The target is segregation and condensation protein B from unclassified Candidatus Omnitrophota.

Target sequence: MDVKSILESLLFVNEKPISIAELSEVIELDKKDIARALEEMAQEYKGRSSGVCIVRVAGGYQMFSHPDNEIWVKKMYRQKNKQKLSSASLETLSIIAYKQPITKMEIEAIRGVNIDGVMKHLLKLGLIKTAGRKEVIGRPFLYITTRKFLEYFGLNSIKDLPNLEEFSGFDDLNAGHKDDGNTVIREEG

Starting minibinder: MSRRDRRRRRRRRRRRERRAIAFLVEFLRELEELLSLYKSAGGRFLRSEDLPEDILDEVWARFRAQ

The predicted pose of the binder on its target:
Amino acid sequence: MDVKSILESLLFVNEKPISIAELSEVIELDKKDIARALEEMAQEYKGRSSGVCIVRVAGGYQMFSHPDNEIWVKKMYRQKNKQKLSSASLETLSIIAYKQPITKMEIEAIRGVNIDGVMKHLLKLGLIKTAGRKEVIGRPFLYITTRKFLEYFGLNSIKDLPNLEEFSGFDDLNAGHKDDGNTVIREEG
Amino acid sequence: MSRRDRRRRRRRRRRRERRAIAFLVEFLRELEELLSLYKSAGGRFLRSEDLPEDILDEVWARFRAQ
Repeated sequence: MDVKSILESLLFVNEKPISIAELSEVIELDKKDIARALEEMAQEYKGRSSGVCIVRVAGGYQMFSHPDNEIWVKKMYRQKNKQKLSSASLETLSIIAYKQPITKMEIEAIRGVNIDGVMKHLLKLGLIKTAGRKEVIGRPFLYITTRKFLEYFGLNSIKDLPNLEEFSGFDDLNAGHKDDGNTVIREEG
Repeated sequence: MSRRDRRRRRRRRRRRERRAIAFLVEFLRELEELLSLYKSAGGRFLRSEDLPEDILDEVWARFRAQ
């Protein structure tokens, strides 16, 4: 049994720190032997200038990419993020998330621009879908967010979003909250 | 209701709406970025069915700290 090889695999696959007690239970090996192996592994990684390191954090051990390589790791994530939603898509999606069910024309009135391309893109990604028609002249489609919307943002429910009533931009605004004087609008920049 | 009052009410409503949209855009962007980071760097094997509650709490904590 190669204890270091086993520990390397366990640290590699875990997203959070693992305590020596937890490792001892899994491997069925004395805590003293596990602690020694972890220390030796940490020194071996340092000695060969490895791209990974073992760090004691939060009462356990975790494997990280080496901090000297942070710029390369971030560069790779930036490339993966080239498929991230555009600002136009996020703004349109935000309007739908808060005001759903909502028509395309109602969204355009808020955004002040044509949204045909953005709507086609969001529909293709499956982040929004139609949900019947509004009973007004023209009977335009109503749009809502989908289960994929929740999955994309790591949400369990639409209720996990900021409170809609606190930021009410709807026609009925007699709640009288202090959103003009105390609220700071942040821009992604 | 006077024309001035209707214009003032419409202007206030538009301002609140723009703030709410801007806030949500920033909130959703932070979730998108942090989830991508957790899947890649801090939680390489984070499974989608486990939904990262700590990511949502972290984003909310940032916004609440303002």

All structures and binding effects described here are computed predictions; none has been measured.

## Variant 1

Does R16E/D54Y/L56M compromise predicted binding? No, it stays about the same. Binder Arg16, in the first helix, rests against target Leu173, whereas Glu16 only grazes target Ser168 in a shifted pose. Binder positions 54 and 56, in the second helix, have no lasting target contact before or after. The Leu173 contact seems dispensable, and the starting design stays.

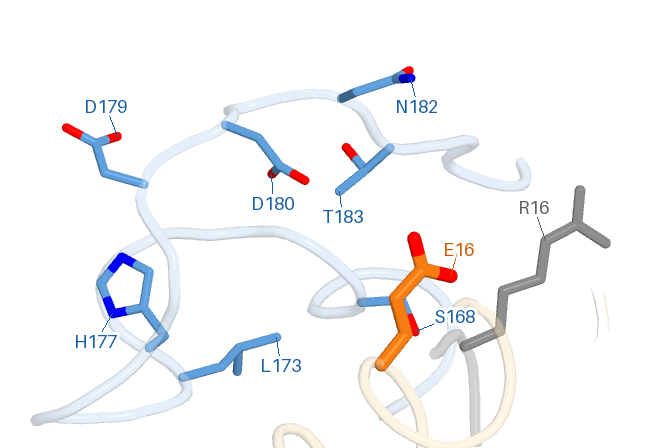
R16E near target Ser168 and Leu173, with the old side chain gray, the new one orange and target residues blue. Dashes in these pictures mark polar contacts in a single prediction; only those that persist from model to model count as bonds in the text.

## Variant 2

Does V25A/S40A/L56V improve modelled binding? No, it is roughly neutral. Binder Ala25 keeps valine's contacts with target Leu90 and Glu91 and adds a backbone hydrogen bond to Ser94. Binder Ala40 loosens the contact with target Tyr77, while Val56 skims target Leu155 and Asp160. Small gains and losses may cancel as the pose moves, and the swaps are dropped.

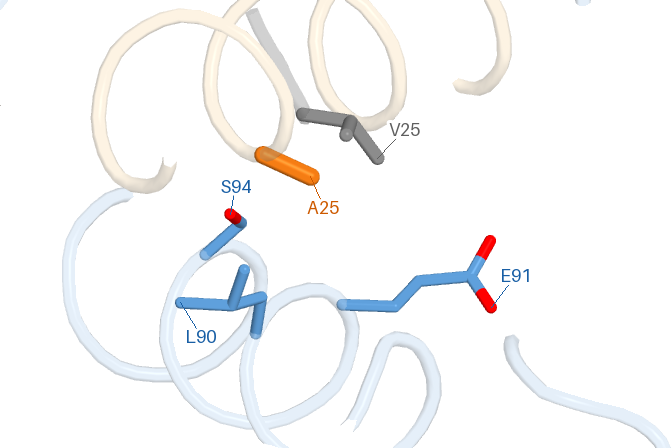
V25A beside target Leu90, Glu91 and Ser94.

## Variant 3

Is E17Y/L31Y/L46Q expected to make the binder bind better? No, it is predicted to bind worse and is discarded. Originally, binder Glu17 forms a salt bridge with target Lys99, Leu31 lies against target Phe153 and Leu155, and Leu46 brushes target Glu15. The variant cannot be placed reliably, so the lost charge and crowding by Tyr31 are only possible causes.

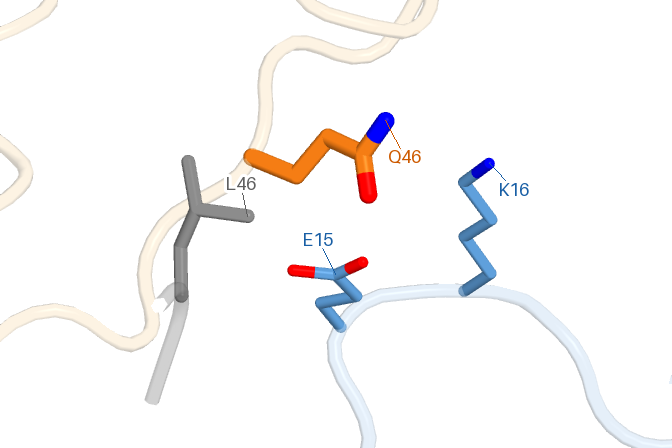
L46Q near target Glu15 and Lys16, with the variant laid onto the earlier pose.

## Variant 4

In which direction does L35M/R44K/F45Y shift predicted affinity? Upward, making this the best design so far. Binder Met35, longer and more flexible than leucine, keeps target Phe153 and also reaches Gly154. In the binder's loop, Arg44's contact with target Phe12 gives way to light Lys44 contacts with target Asn14, Glu15, Met63 and Phe64. Neither ring at binder position 45 engages steadily. The pose also moves, and no single swap can take the credit.

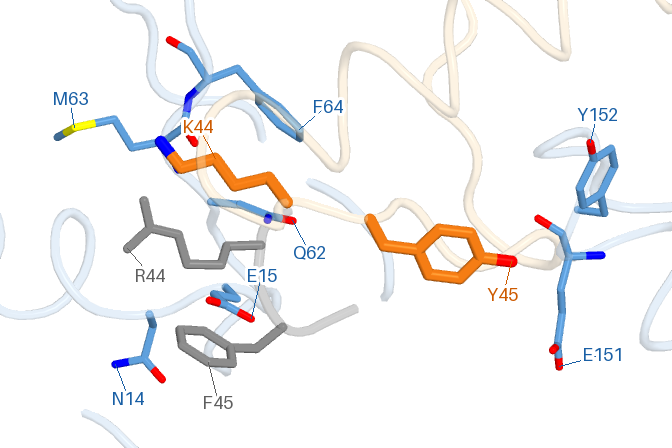
R44K/F45Y with target Asn14, Glu15, Met63 and Phe64.

## Variant 5

Would R19E/A41V/R47T help or hurt the modelled interaction? It hurts, so the swaps are dropped. Binder Arg19 lightly touches target Phe170, Asp171 and Asp172, but Glu19 loses this acidic stretch, perhaps through repulsion. Binder position 41 moves from target Tyr77 to Phe12, Ser40 also loses target Tyr77, and Thr47 just reaches target Gln83. Branched valine may fit poorly where alanine sat.

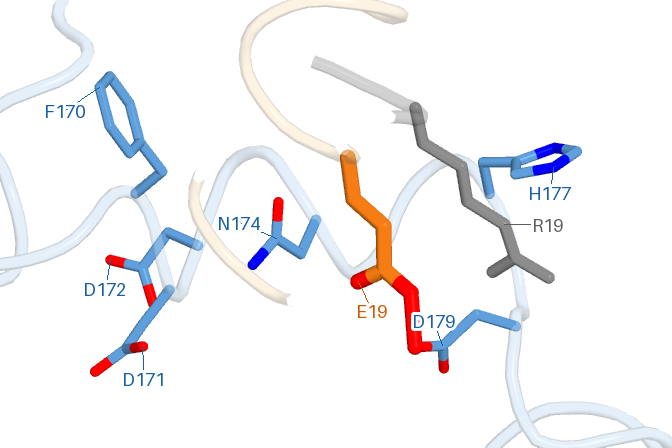
R19E near target Phe170, Asp171 and Asp172.

## Variant 6

What is the predicted effect of R19Y/A41Y/E58D on binding? Negative. Binder Tyr41 loses alanine's contact with target Tyr77, Tyr19 merely brushes target Phe170, and position 58 stays off the interface. Both larger residues tried at binder position 41 leave target Tyr77, suggesting a preference for a small side chain. Variant 4 remains the best design so far.

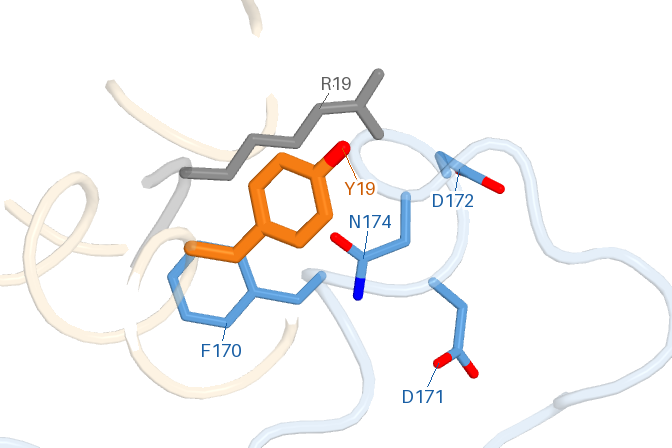
R19Y near target Phe170, Asp171 and Asp172.

## Variant 7

Is computed binding compromised by L37W/E49D/P52E? Yes, and the variant is set aside. Binder Leu37 sits against target Val73 and Lys74, while the bulkier Trp37 keeps only Lys74 in a shifted pose. Binder Glu52 exchanges proline's packing against target Val55 for glancing contacts around target Leu155, and Asp49 grazes target Pro67. Lost nonpolar packing may explain the decline.

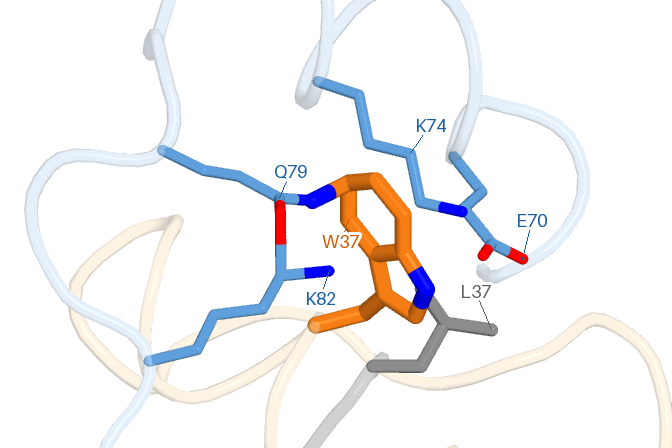
L37W near target Glu70 and Lys74, with the old binder laid onto the new pose.

## Variant 8

Does L37I/L46P/P52A improve predicted binding? Yes, and it becomes the best design so far. As the pose adjusts, binder Ile37 keeps target Lys74 and trades Val73 for Tyr77. Binder Pro46 retains target Phe64 and may stiffen the loop, since proline restricts the backbone. Binder Ala52 leaves target Val55, so losing that contact is unlikely to explain variant 7 by itself.

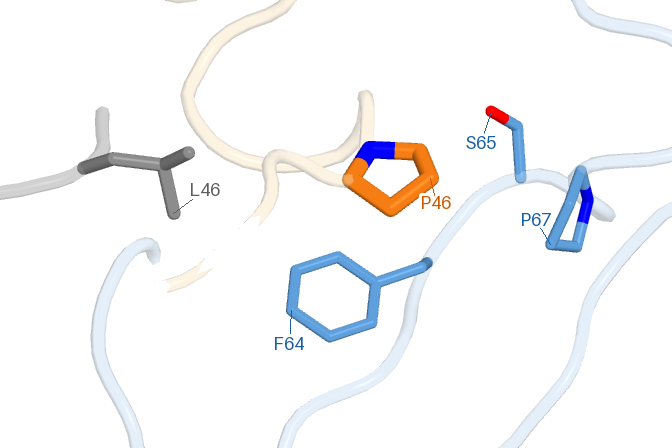
L46P beside target Phe64, Ser65 and Pro67, with the old binder laid onto the new pose.

## Variant 9

Does F23L/F27L/R64F make the binder bind better in the model? No, predicted binding weakens, and the swaps are dropped. Binder Phe23 covers target Pro162 and Phe167, and Phe27 covers target Leu161 and Pro162. Leu23 loses both partners, Leu27 keeps only Pro162, and binder position 64 stays uninvolved. Leucine is also hydrophobic, but it appears to lack the reach and broad face of these rings.

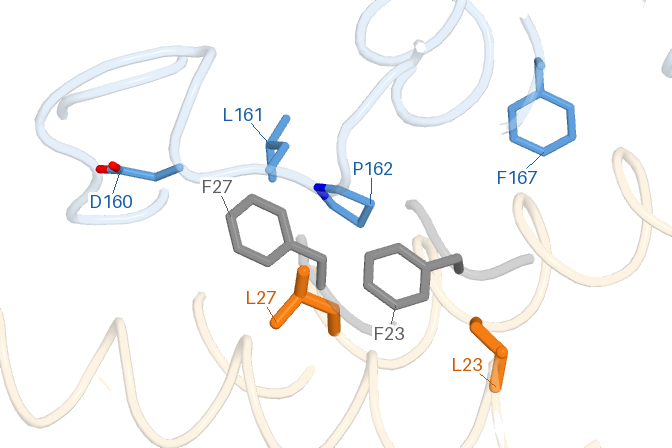
F23L/F27L against target Leu161, Pro162 and Phe167.

## Variant 10

Which way does M35L/K44R/Y45F move computed affinity? Downward. Binder Leu35 loses target Gly154. In the best design so far, binder Lys44 now hydrogen-bonds to the backbones of target Phe12 and Asn14, and Tyr45 lies against target Glu70, Val73 and Lys74. Arg44 loses the Asn14 bond and its packing against Phe12, while Phe45 loses Lys74. This reversal of variant 4 supports keeping Met35, Lys44 and Tyr45 as a set.

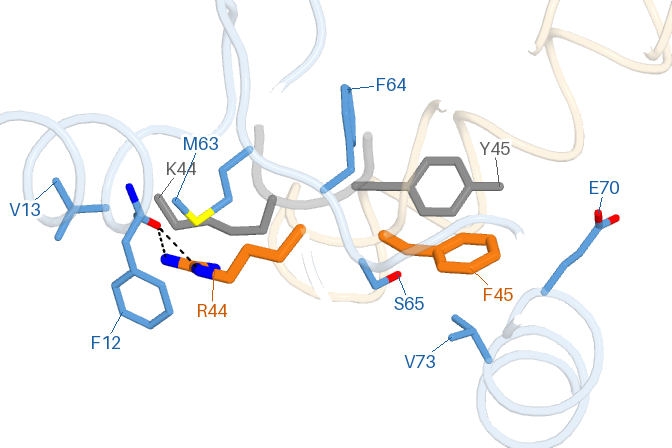
K44R/Y45F among target Phe12, Ser65, Glu70 and Val73.

## Variant 11

Would R16P/R19E/E32D help or hurt predicted binding? Neither, really, so nothing is carried forward. Binder Arg16 and Arg19 give up salt bridges to target Asp172 and Asp171, and their replacements meet target Gly169 and Phe167. The shorter binder Asp32 loses packing against target Lys84 and Phe153 but preserves hydrogen bonds to Tyr152 and the Leu85 backbone. Those bonds may matter more than side-chain length.

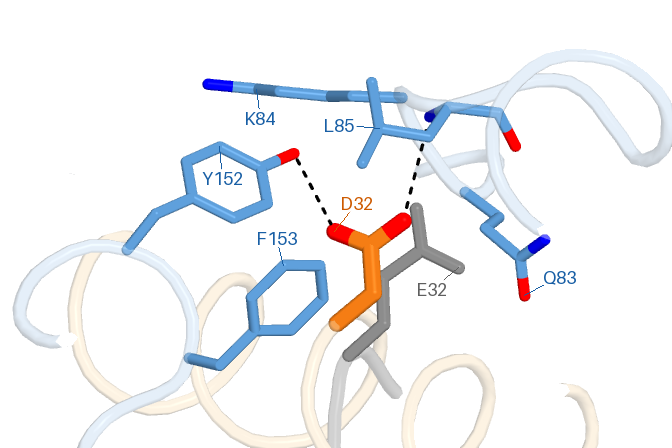
E32D beside target Lys84, Leu85, Tyr152 and Phe153.

## Variant 12

What is the effect of R19A/L28Q/L56F on modelled binding? Strongly negative, and the variant is discarded. Binder Leu28 nestles among target Leu90, Ser94, Phe149 and Phe153, a largely nonpolar pocket where burying glutamine's amide should be costly. Binder Arg19 pairs with target Asp171 and Leu56 touches target Pro162, but both have been replaced in neutral variants. L28Q is therefore the leading suspect, though no dependable pose exists to check this.

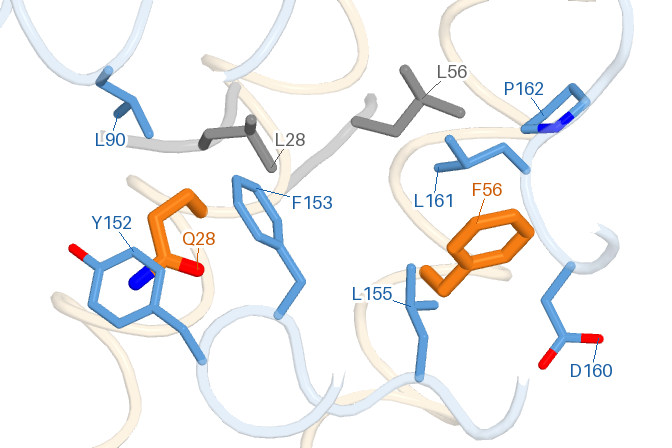
L28Q/L56F with target Leu90, Phe153 and Pro162.

## Variant 13

Does F23A/L28F/E33S compromise predicted binding? It does, so variant 8 stands. Binder Ala23 loses target Pro162 and scarcely reaches Phe167, while Ser33 loses glutamate's salt bridge to target Arg78. Binder Phe28 stays in the pocket, trading target Leu90 for Leu161, but the pose moves and binder Leu31 leaves target Leu155. An oversized pocket residue, the missing ring and the missing charge could each contribute.

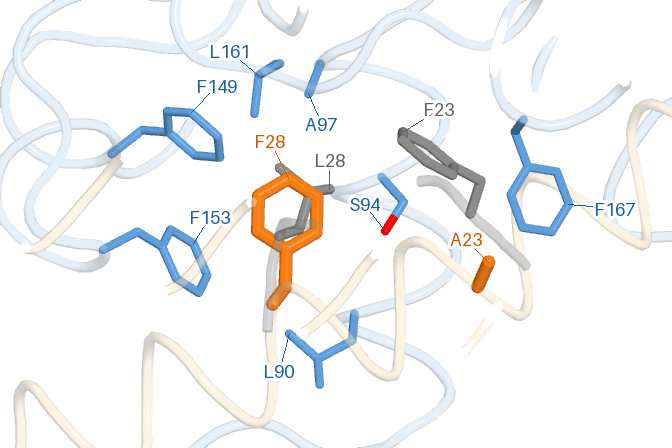
F23A/L28F with target Leu90, Phe149, Phe153, Leu161 and Phe167.

## Variant 14

Does E32Q/S36T/K44V improve computed binding? No, it makes it worse, and the swaps are dropped. Binder Gln32 keeps its hydrogen bonds to target Leu85 and Tyr152, as Thr36 does to target Asn81. Binder Val44 settles against target Val55, Phe64 and Pro67, but has no amine to bond with the Phe12 and Asn14 backbones. That loss is a plausible cause, along with a pose change that separates binder Leu28 from target Leu90.

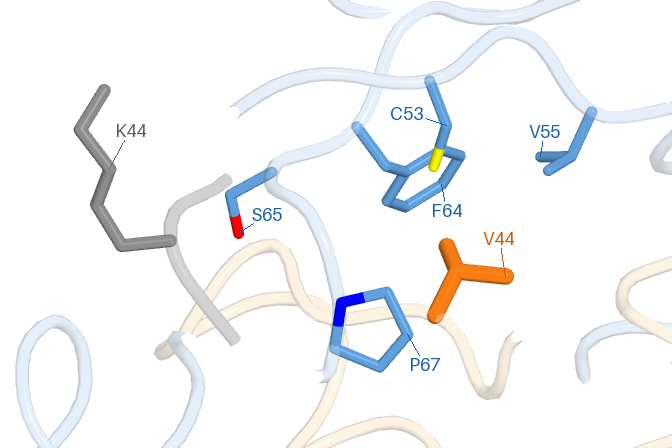
K44V near target Val55, Phe64, Ser65 and Pro67, with the old binder laid onto the new pose.

## Variant 15

Is S36L/S40D/W60A expected to make the binder bind better? Yes, predicted binding goes up, making this the best design so far. Binder Leu36 exchanges serine's hydrogen bond to target Asn81 for packing along Lys84, which also gains a salt bridge from binder Glu33. Binder Asp40 stays against target Tyr77, and Ala60 meets target Phe170 where tryptophan met Phe167. Closer engagement of Lys84 may help, but no swap is tested alone.

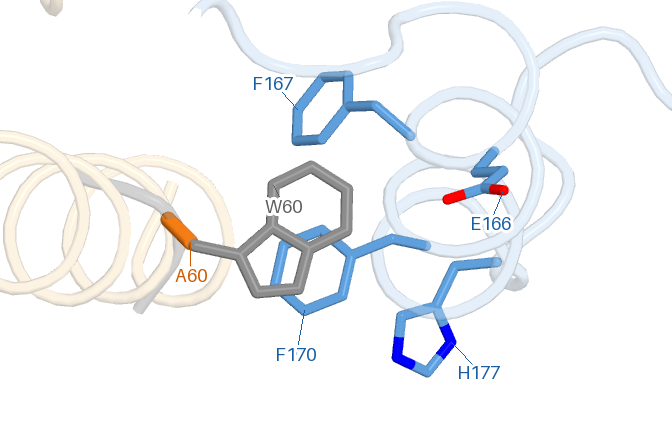
W60A near target Phe167 and Phe170.

## Variant 16

In which direction does E17N/L34A/A60L shift predicted affinity? Downward, so none is kept. Binder Asn17, shorter and uncharged, loses both the salt bridge to target Lys99 and the contact with Ile110. Binder Ala34 gives up a faint contact with target Lys74, and Leu60 leaves target Phe170 to graze Glu166. Together with variant 3, this suggests that binder Glu17 is useful.

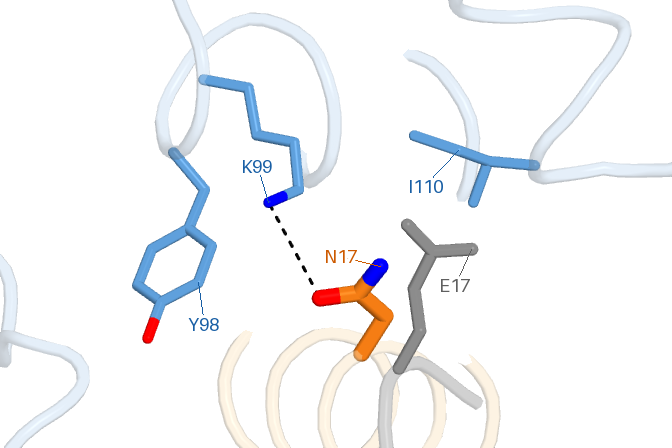
E17N beside target Tyr98, Lys99 and Ile110.

## Variant 17

Would R19H/L24M/L31R help or hurt the computed interaction? It hurts, and the variant is set aside. Binder His19 loses the salt bridge to target Asp171, while Met24 keeps leucine's partners and adds target Leu161. Binder Arg31 hydrogen-bonds to the backbones of target Phe153 and Gly154 but loses Leu155 as the pose moves. Putting a charge on this nonpolar patch may cost more than those bonds return.

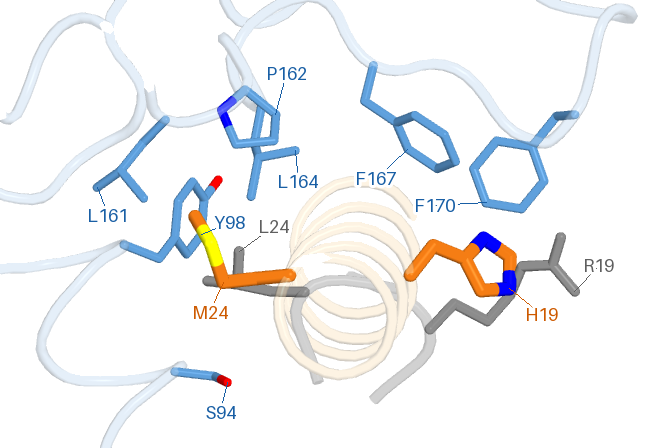
R19H/L24M with target Ser94, Tyr98, Leu161, Pro162 and Phe167.

## What the predictions favor

The best design overall is variant 15, which carries L35M/S36L/L37I/S40D/R44K/F45Y/L46P/P52A/W60A and is predicted to bind far better than the start.

Final sequence: MSRRDRRRRRRRRRRRERRAIAFLVEFLRELEELMLIYKDAGGKYPRSEDLAEDILDEVAARFRAQ

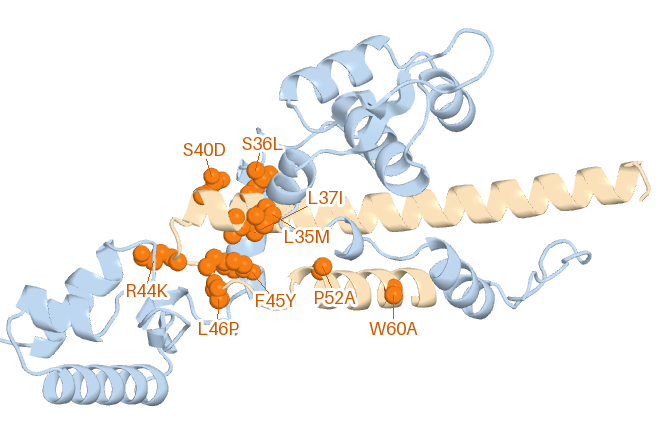
The final complex, with the target pale blue, the binder pale orange and side chains that differ from the start as orange spheres.

Because swaps come in groups, preferences at single positions are inferences. The predictions favor a hydrophobic face on the binder's first helix: aromatic Phe23 and Phe27 around target Pro162, Leu24 against target Tyr98, and Leu28, Leu31 and Met35 around target Phe153. Farther along, binder Leu36 suits target Lys84, while Ile37 and a small Ala41 suit target Tyr77.

Around that face, they favor acidic binder residues, with Glu17 facing target Lys99, Glu33 facing target Arg78 and Lys84, and Glu32 bonding to target Leu85 and Tyr152. In the binder's loop, they favor Lys44 for bonds to the target backbone, Tyr45 against target Glu70 and Val73, and Pro46 against target Phe64.

They disfavor shrinking the binder's rings at 23 and 27, placing polar or bulky residues at 28 and 31, enlarging 37 or 41, and replacing Glu17 or Lys44.